The starting design was an antibody Fv modelled against the PH domain of human Arf-GAP with Rho-GAP domain, ANK repeat and PH domain-containing protein 2. It lay across a target strand and the neighbouring helix. All structures and binding outcomes described here were computed, not measured.

Target sequence: KKVKSGWLDKLSPQGKRMFQKRWVKFDGLSISYYNNEKEMYSKGIIPLSAISTVRVQGDNKFEVVTTQRTFVFRVEKEEERNDWISILLNALK

Starting design: VH: QVQLVQSGAEVKKPGASVKVSCKASGYTFTDRNIHWVRQAPGQGLEWMGYIDPEDGSTKYNEKFKGKATMTSDTSASTAYMELSSLRSDDTAVYYCARGGIEDGFFLTYWGQGTTVTVSS VL: DIVMTQSPSTLSASVGDRVTITCKASQSVVLLLAWYQQKPGKAPKLLISDANRLQSGVPSRFSGSGSGTEFTLTISSLQPDDFATYFCQQLFNFPFTFGQGTKLEIK

This is the structural model for those sequences.
Amino acid sequence: KKVKSGWLDKLSPQGKRMFQKRWVKFDGLSISYYNNEKEMYSKGIIPLSAISTVRVQGDNKFEVVTTQRTFVFRVEKEEERNDWISILLNALK
Amino acid sequence: QVQLVQSGAEVKKPGASVKVSCKASGYTFTDRNIHWVRQAPGQGLEWMGYIDPEDGSTKYNEKFKGKATMTSDTSASTAYMELSSLRSDDTAVYYCARGGIEDGFFLTYWGQGTTVTVSS
Amino acid sequence: DIVMTQSPSTLSASVGDRVTITCKASQSVVLLLAWYQQKPGKAPKLLISDANRLQSGVPSRFSGSGSGTEFTLTISSLQPDDFATYFCQQLFNFPFTFGQGTKLEIK
């Protein structure tokens, strides 16, 4: 069982399409995102059960596709993006 | 029914350029990326890149950066790929393709292919 | 680039045979692997997505398996329509590379 956390840029759901820095945690069952790593309560949760797929996007981005919306995350390095994708896809198996 | 119809075969001399078109129908053109795939004579398939017609953004296979330019015209539901500074090893069949509804990357719908022949 | 290596390069078989084609990735692509069939002069046709998900309209004699770095396409009982070239493609990371192809010929 793999877990992962780190600072990612997350695309806002608004029409202005702005990336916002979030502390993102995957605990093996859900993705939670926070304003910072010290926050006790998340700003949002993406349960693994709601995720239909995870797919690569350009510019070090990846998408988490759910029934309600597609979340877009961005990292600094391609390797980190691929690691997030791999961990999430393996959990979806 | 989703359909991708490509422009006809082209014969070009070295140094020229060519612009291949891919007219899409049967769906909302801006909803899905259009990918381009090359197949040289007797060879395998090579993914060249894609364009997102919604905002015009592209992702190129680095091998074809500088050689290929992908564009689209949303009012015409048509994607284009221009190849510049043609050489004989650019001779190939060029396909446009679109992914399925759910994931966008598995290439479910293909154009019929456009043969580009570069000879002196 | 993730290198996709198919084996065998050419396979001779008879109608009714069970055939297996393999595709090996130079690094894990998890399940993001497609199989295509291509006949001469025609565009490729998607058979299988996500390593094992059979596309609508594709005969049930086709099946896919594998994950990570090794994948197989199996045709349980060859029909005359199945003689073609088969390609795998990984969709895990850019560029979305194909295998070199496996030509399935009549014995």

With residues numbered sequentially along each chain, VL Val30, Leu31, Leu32 and Phe92 covered the target from Asn82 in the helix to Lys93 just beyond it. VL Asn93 hydrogen-bonded to target Glu78 and Arg81, while VL Phe94 and Phe96 rested on the strand at target Val56. CDR-H3 met target Arg55 through a backbone hydrogen bond from VH Asp103 and packing by VH Phe105. Each candidate was built from the best design so far, called the parent.

With VH F106L/T108V and VL L31I, predicted binding improved slightly. Neither CDR-H3 position had a steady target contact before or after, and VL Ile31 leaned on target Lys93 as leucine had. The contacts did not explain the small gain. All three substitutions were carried forward.

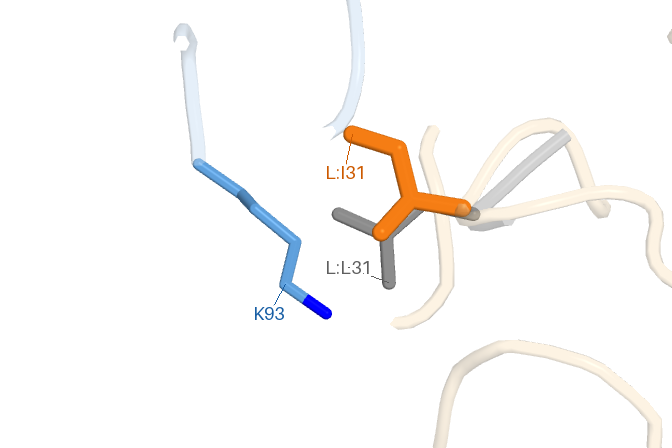
VL L31I beside target Lys93, with the old side chain in gray, the new one in orange and the target residue in blue. Only one of the repeated predictions is pictured each time, with dashes for its possible hydrogen bonds; the discussion ignores those that don't recur across predictions.

VL V30N/N93W/F94T was predicted to be strongly detrimental relative to the parent. VL Val30 had contacted target Ser86, Leu89 and Asn90, VL Asn93 had bonded to the same helix, and VL Phe94 had covered target Val56 and Gln57. No reliable pose emerged, plausibly because nonpolar packing and hydrogen bonding were disturbed together. The parent was retained.

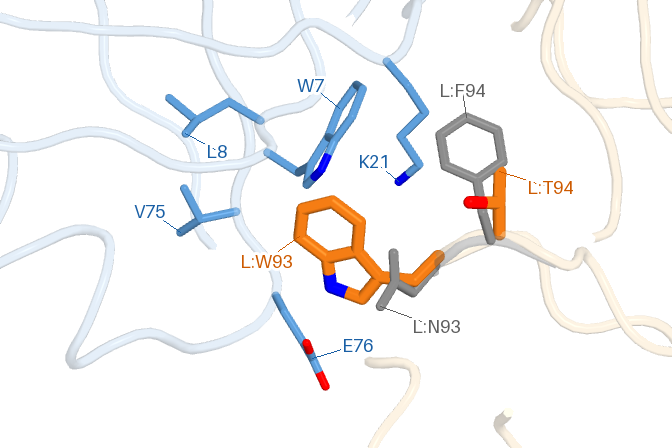
VL N93W/F94T with target Trp7, Leu8, Lys21, Val75 and Glu76, the parent overlaid on the new pose.

In the model, VL V30L/L91M/F94V seemed to hurt binding badly, and it was discarded. All three positions stayed hydrophobic, including VL 91, which had only grazed target Val56, yet the Fv could not be placed with confidence. Shape may therefore have mattered: leucine is longer than the valine that had fitted against the helix, and valine offers the strand less surface than phenylalanine.

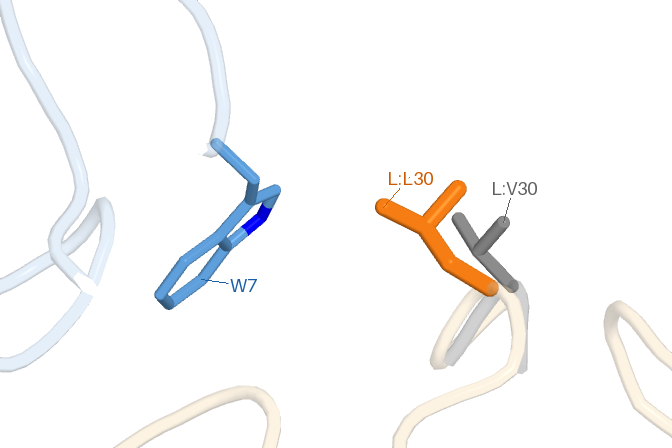
VL V30L near target Trp7, with the parent superimposed on the new pose.

The next candidate modelled was VH E54Y/G104L, which appeared to impair binding severely. In the parent, VH Glu54 in CDR-H2 had no lasting target contact, and VH Gly104 only brushed target Arg55. Both substitutions added bulk, but the resulting pose was too uncertain to reveal a cause. The parent stayed unchanged.

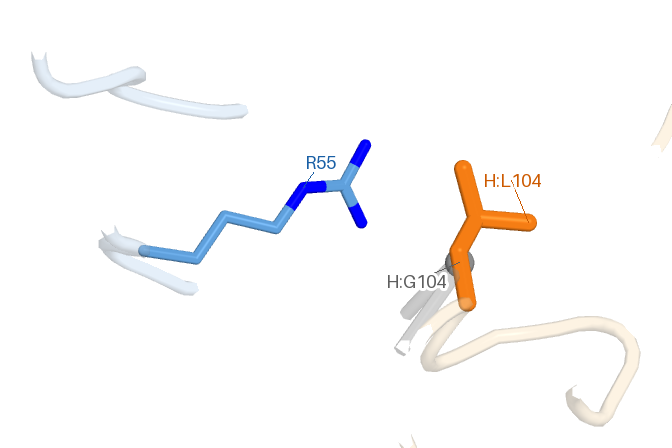
VH G104L and target Arg55.

Against the target, the candidate with VH G104L and VL N52S was predicted to perform slightly better than the parent. VH Leu104 packed against target Arg55, whose long aliphatic stem can accommodate a nonpolar neighbour, while VL position 52 remained out of steady contact. VH Glu102 lost a backbone hydrogen bond to target Arg55 and VH Phe105 left target Val56, perhaps limiting the gain. Both substitutions were kept, so leucine at VH 104 was not in itself prohibitive.

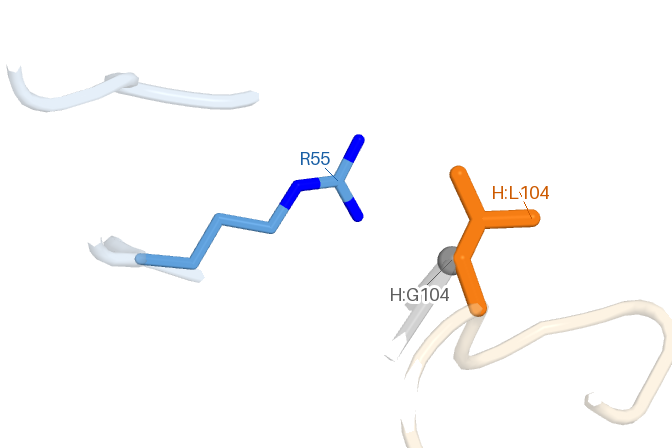
VH G104L shown next to target Arg55.

Engineered into the parent, VL N93R/F96Y greatly loosened predicted binding and was not adopted. VL Asn93 had hydrogen-bonded to target Glu78 and Arg81, and VL Phe96 had sat against target Val56. The candidate had no dependable pose. Arginine may have been repelled by target Arg81, or the tyrosine hydroxyl may have suited a nonpolar contact poorly.

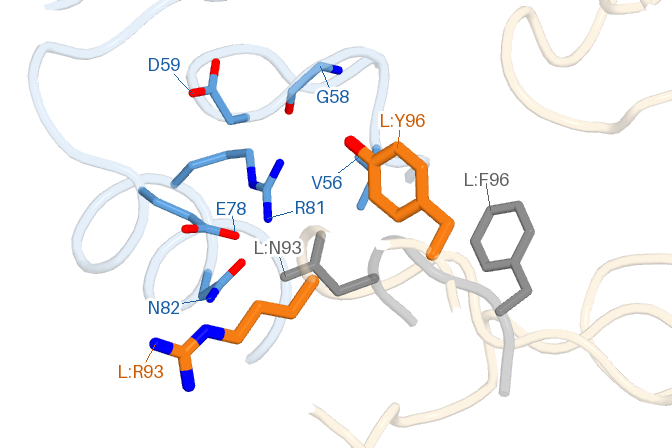
VL N93R/F96Y with target Val56, Gly58, Asp59, Glu78, Arg81 and Asn82.

With VH G99Y/D103N and VL L91E, predicted binding improved greatly, and this candidate became the parent. VL Glu91 formed a salt bridge with target Arg55 where leucine had made no steady contact. The pose also shifted, bringing VH Ile101 onto target Val65 and VH Leu104 onto target Ser52 and Thr67. In exchange, VH Phe105 left target Arg55, and VL Phe92 left target Ser86 and Leu89. The charge pair was the most evident explanation, although the VH substitutions, neither in steady contact, may have helped by reshaping CDR-H3.

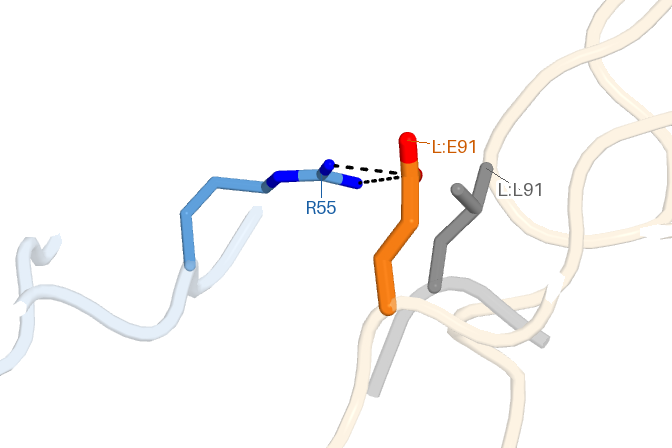
VL L91E and target Arg55.

VH L104T with VL V30L/E91G was computed to be highly detrimental to binding. Glycine removed the carboxylate that had paired with target Arg55. Threonine shortened VH 104, which had lain against target Ser52, Thr66 and Thr67, and leucine enlarged VL 30 beside the helix. Any of these could have accounted for the lack of a settled pose, and none was kept.

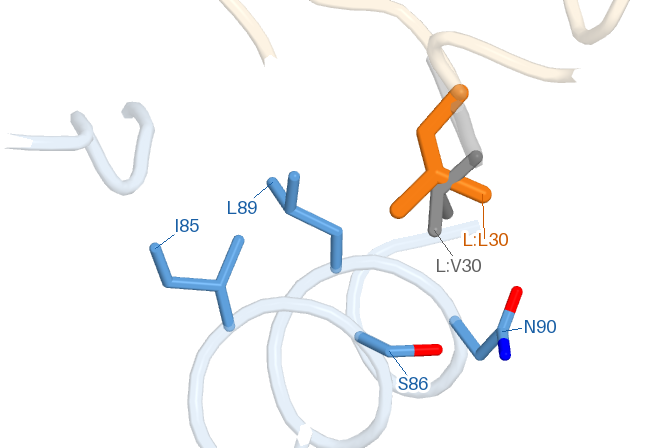
VL V30L with target Ile85, Ser86, Leu89 and Asn90.

VH Y50M with VL V30E/F92S seemed to hurt predicted binding substantially and was rejected. VH Tyr50 had only skimmed target Gly58, but VL Val30 had contacted target Ser86 and Leu89, and VL Phe92 target Asn82 and Ile85. No trustworthy pose was obtained. A charge and a small polar side chain were probably poor partners for this partly hydrophobic helix face.

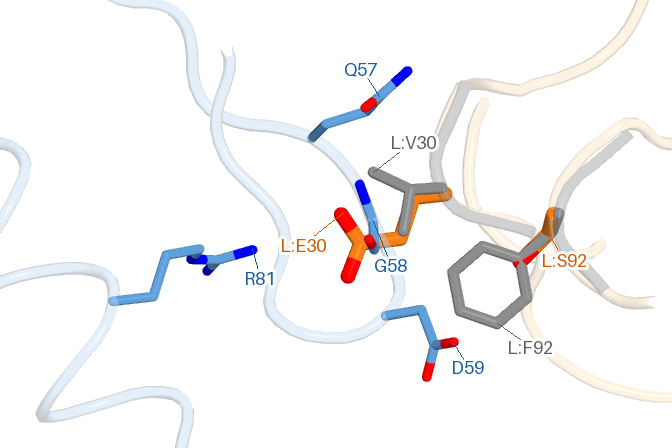
VL V30E/F92S with target Gln57, Gly58, Asp59 and Arg81, the parent overlaid on the new pose.

When VL L32I/R53S was modelled, it appeared to impair binding sharply. VL Leu32 had rested on target Leu89, and VL Arg53 in CDR-L2 had hydrogen-bonded to the backbone of target Ser52. Serine probably lacked the reach for that bond, and β-branched isoleucine may have fitted the helix less well. The pose was unresolved and the two effects could not be separated. The parent stood.

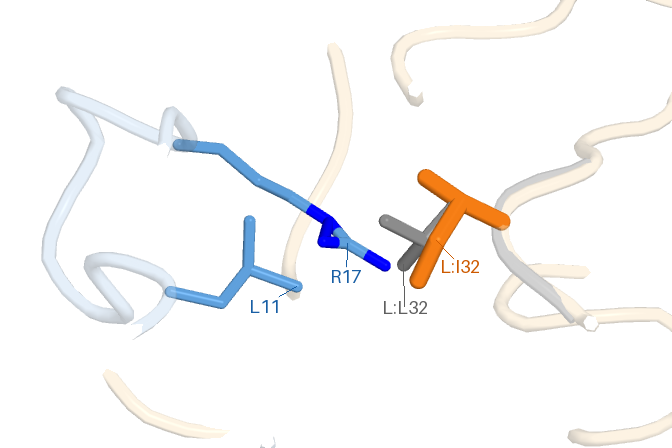
VL L32I with target Leu11 and Arg17, the parent superimposed on the new pose.

The VL I31L/D50S/N93E candidate performed far worse than the parent in the prediction and was dropped. VL Asp50 had formed a hydrogen bond with target Thr53 and a salt bridge with target Arg55, a charge pairing that serine cannot supply. VL Ile31 had touched target Leu89, and VL Asn93 had bonded to target Arg81. Glutamate might in principle have paired with that arginine, but no credible pose supported such compensation.

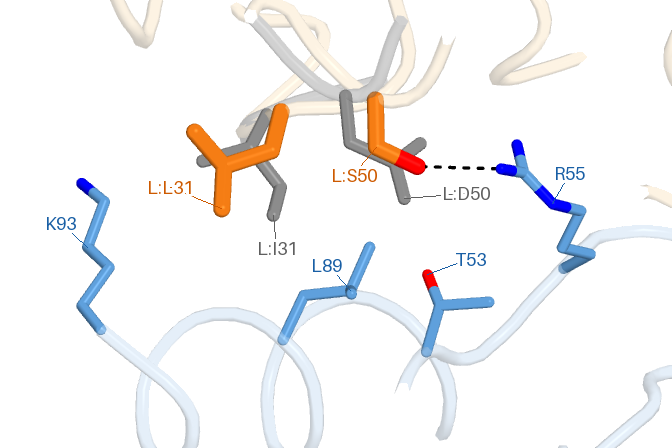
VL I31L/D50S with target Thr53, Arg55, Leu89 and Lys93.

Introduced into the parent, VH I101E/L106Q greatly loosened modelled binding. VH Ile101 had packed against target Arg55 and Val65, whereas glutamate found no steady partner. VH Gln106 only grazed target Arg55, which leucine had pressed against. In the shifted pose, VH Asn103 reached target Val65 and VH Phe105 reached target Thr53 and Arg55, but VH Leu104 lost its packing with target Ser52 and Thr67, and VL Ile31 left target Leu89. This suggested that CDR-H3 needed nonpolar side chains here, and the parent was kept.

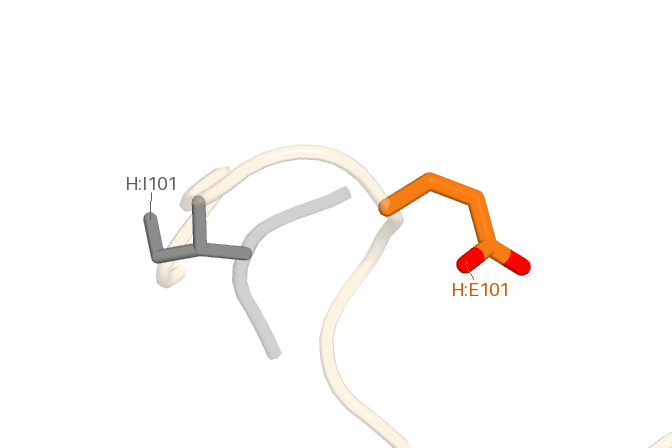
VH I101E with the parent overlaid on the new pose and no target residue near enough to draw.

With VH E54R and VL E91W, predicted binding weakened drastically, and the candidate was set aside. VH Glu54 had no steady contact to lose, but tryptophan at VL 91 replaced the acidic partner of target Arg55 with a bulky neutral ring. That loss was a likely reason for the ill-defined pose, although the VH charge reversal could also have contributed.

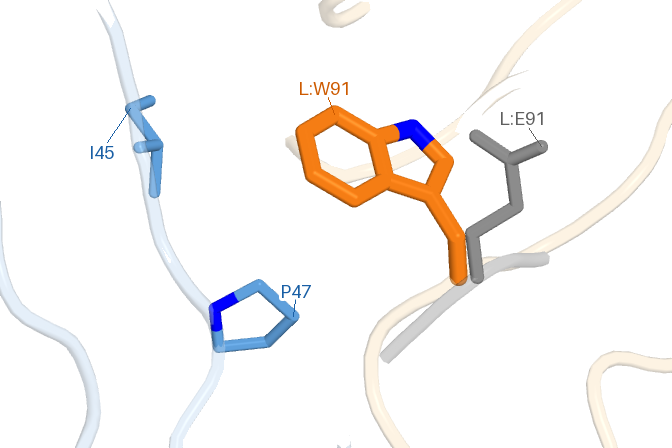
VL E91W with target Ile45 and Pro47, the parent superimposed on the new pose.

VH L104G with VL E91L was, by prediction, probably detrimental relative to the parent. Both substitutions restored starting residues. VL Leu91 gave up the salt bridge and merely brushed target Val56. VH Gly104 traded contacts with target Ser52, Thr66 and Thr67 for a backbone hydrogen bond to target Arg55, and VH Ile101, VH Leu106 and VL Ile31 also lost packing. VL Phe92 regained target Ser86 and VL Asn93 regained target Glu78, which may have softened the effect. Neither reversion was kept.

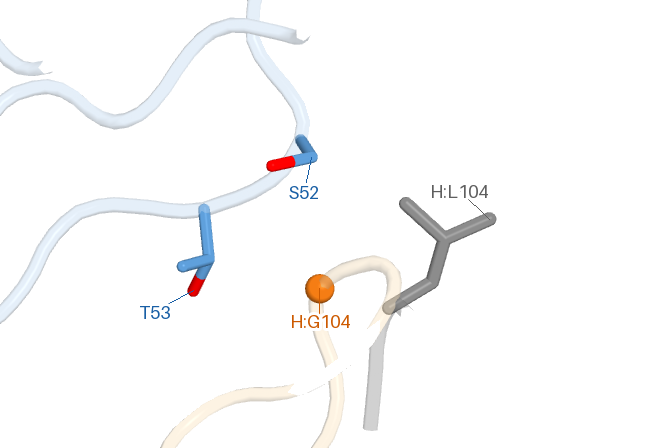
VH L104G with target Ser52 and Thr53, the parent overlaid on the new pose.

VH L104G/L106F with VL E91L seemed to hurt computed binding severely and was not carried forward. It differed from the preceding candidate only by phenylalanine at VH 106, where the parent's leucine lay against target Arg55, and it yielded no reliable pose. Leucine thus appeared preferable in this background. The starting design had adopted a pose with all three restored residues, so their effect probably depended on the surrounding substitutions.

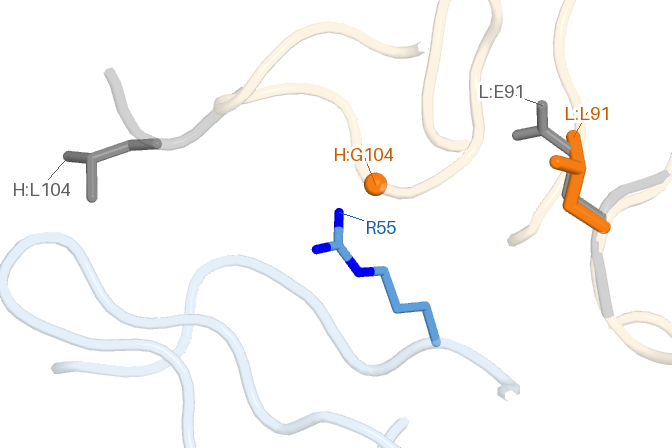
VH L104G and VL E91L with target Arg55, the parent superimposed on the new pose.

Modelling of VH E54Y/E102V indicated enhanced binding, and both substitutions were kept. VH Tyr54 packed against target Arg17, a loop residue that glutamate had not engaged; aromatic rings commonly sit well against arginine. VH position 102 had no steady contact before or after, while VH Arg32 gained a salt bridge to target Glu63. Neither substitution was tested alone. VH Tyr54 and Leu104 had fared very poorly together earlier, so the intervening pose shift or other substitutions may have made them compatible.

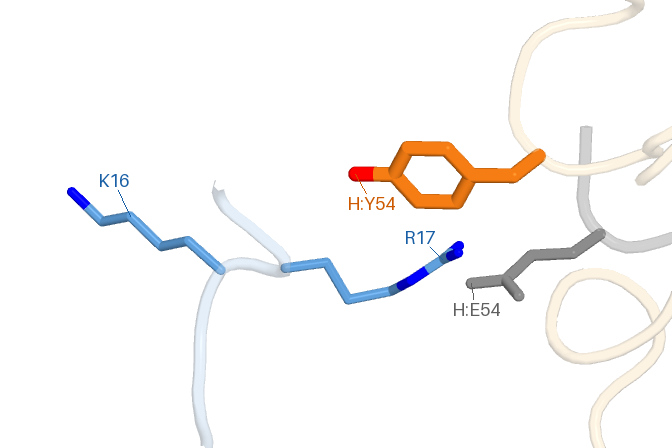
VH E54Y with target Lys16 and Arg17.

This last candidate was the best overall, with a confidently modelled interface and predicted binding far better than that of the starting design. It carried VH E54Y/G99Y/E102V/D103N/G104L/F106L/T108V and VL L31I/N52S/L91E.

Final design: VH: QVQLVQSGAEVKKPGASVKVSCKASGYTFTDRNIHWVRQAPGQGLEWMGYIDPYDGSTKYNEKFKGKATMTSDTSASTAYMELSSLRSDDTAVYYCARYGIVNLFLLVYWGQGTTVTVSS VL: DIVMTQSPSTLSASVGDRVTITCKASQSVVILLAWYQQKPGKAPKLLISDASRLQSGVPSRFSGSGSGTEFTLTISSLQPDDFATYFCQQEFNFPFTFGQGTKLEIK

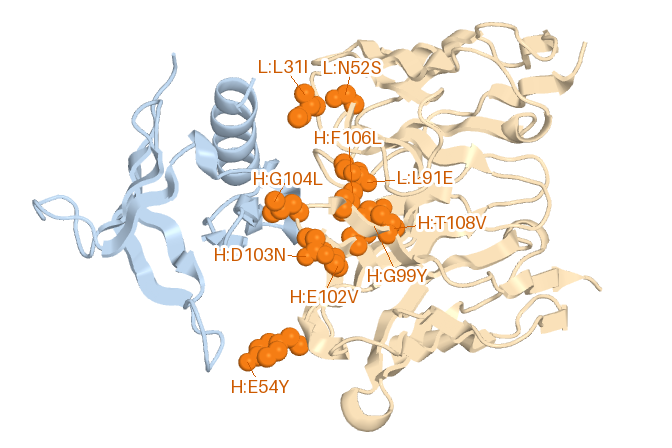
The final complex, with the target in pale blue, the binder in pale orange and side chains that differ from the start as orange spheres.

Overall, the predictions favored surrounding target Arg55 with both charge and packing: acidic side chains at VL 50 and 91, and leucine at VH 106. Aliphatic residues at VH 101 and 104 extended the interface over target Val65, Thr66, Thr67 and Ser52. On the helix, they favored closely fitting hydrophobic residues at VL 30 to 32 and 92 against target Leu89 and Ile85, with asparagine at VL 93 bonding to target Arg81 and Asn82. Phenylalanines at VL 94 and 96 covered target Val56. In the best design, VH Tyr54 also met target Arg17, and VH Arg32, Asp52 and Lys59 paired with target Glu63, Lys61 and Asp59, respectively.

The predictions disfavored removing the acids beside target Arg55, placing polar residues at the hydrophobic positions, and resizing the VL side chains on the helix and strand, even conservatively. Because every candidate combined substitutions, these preferences were better supported for groups of positions than for any single residue.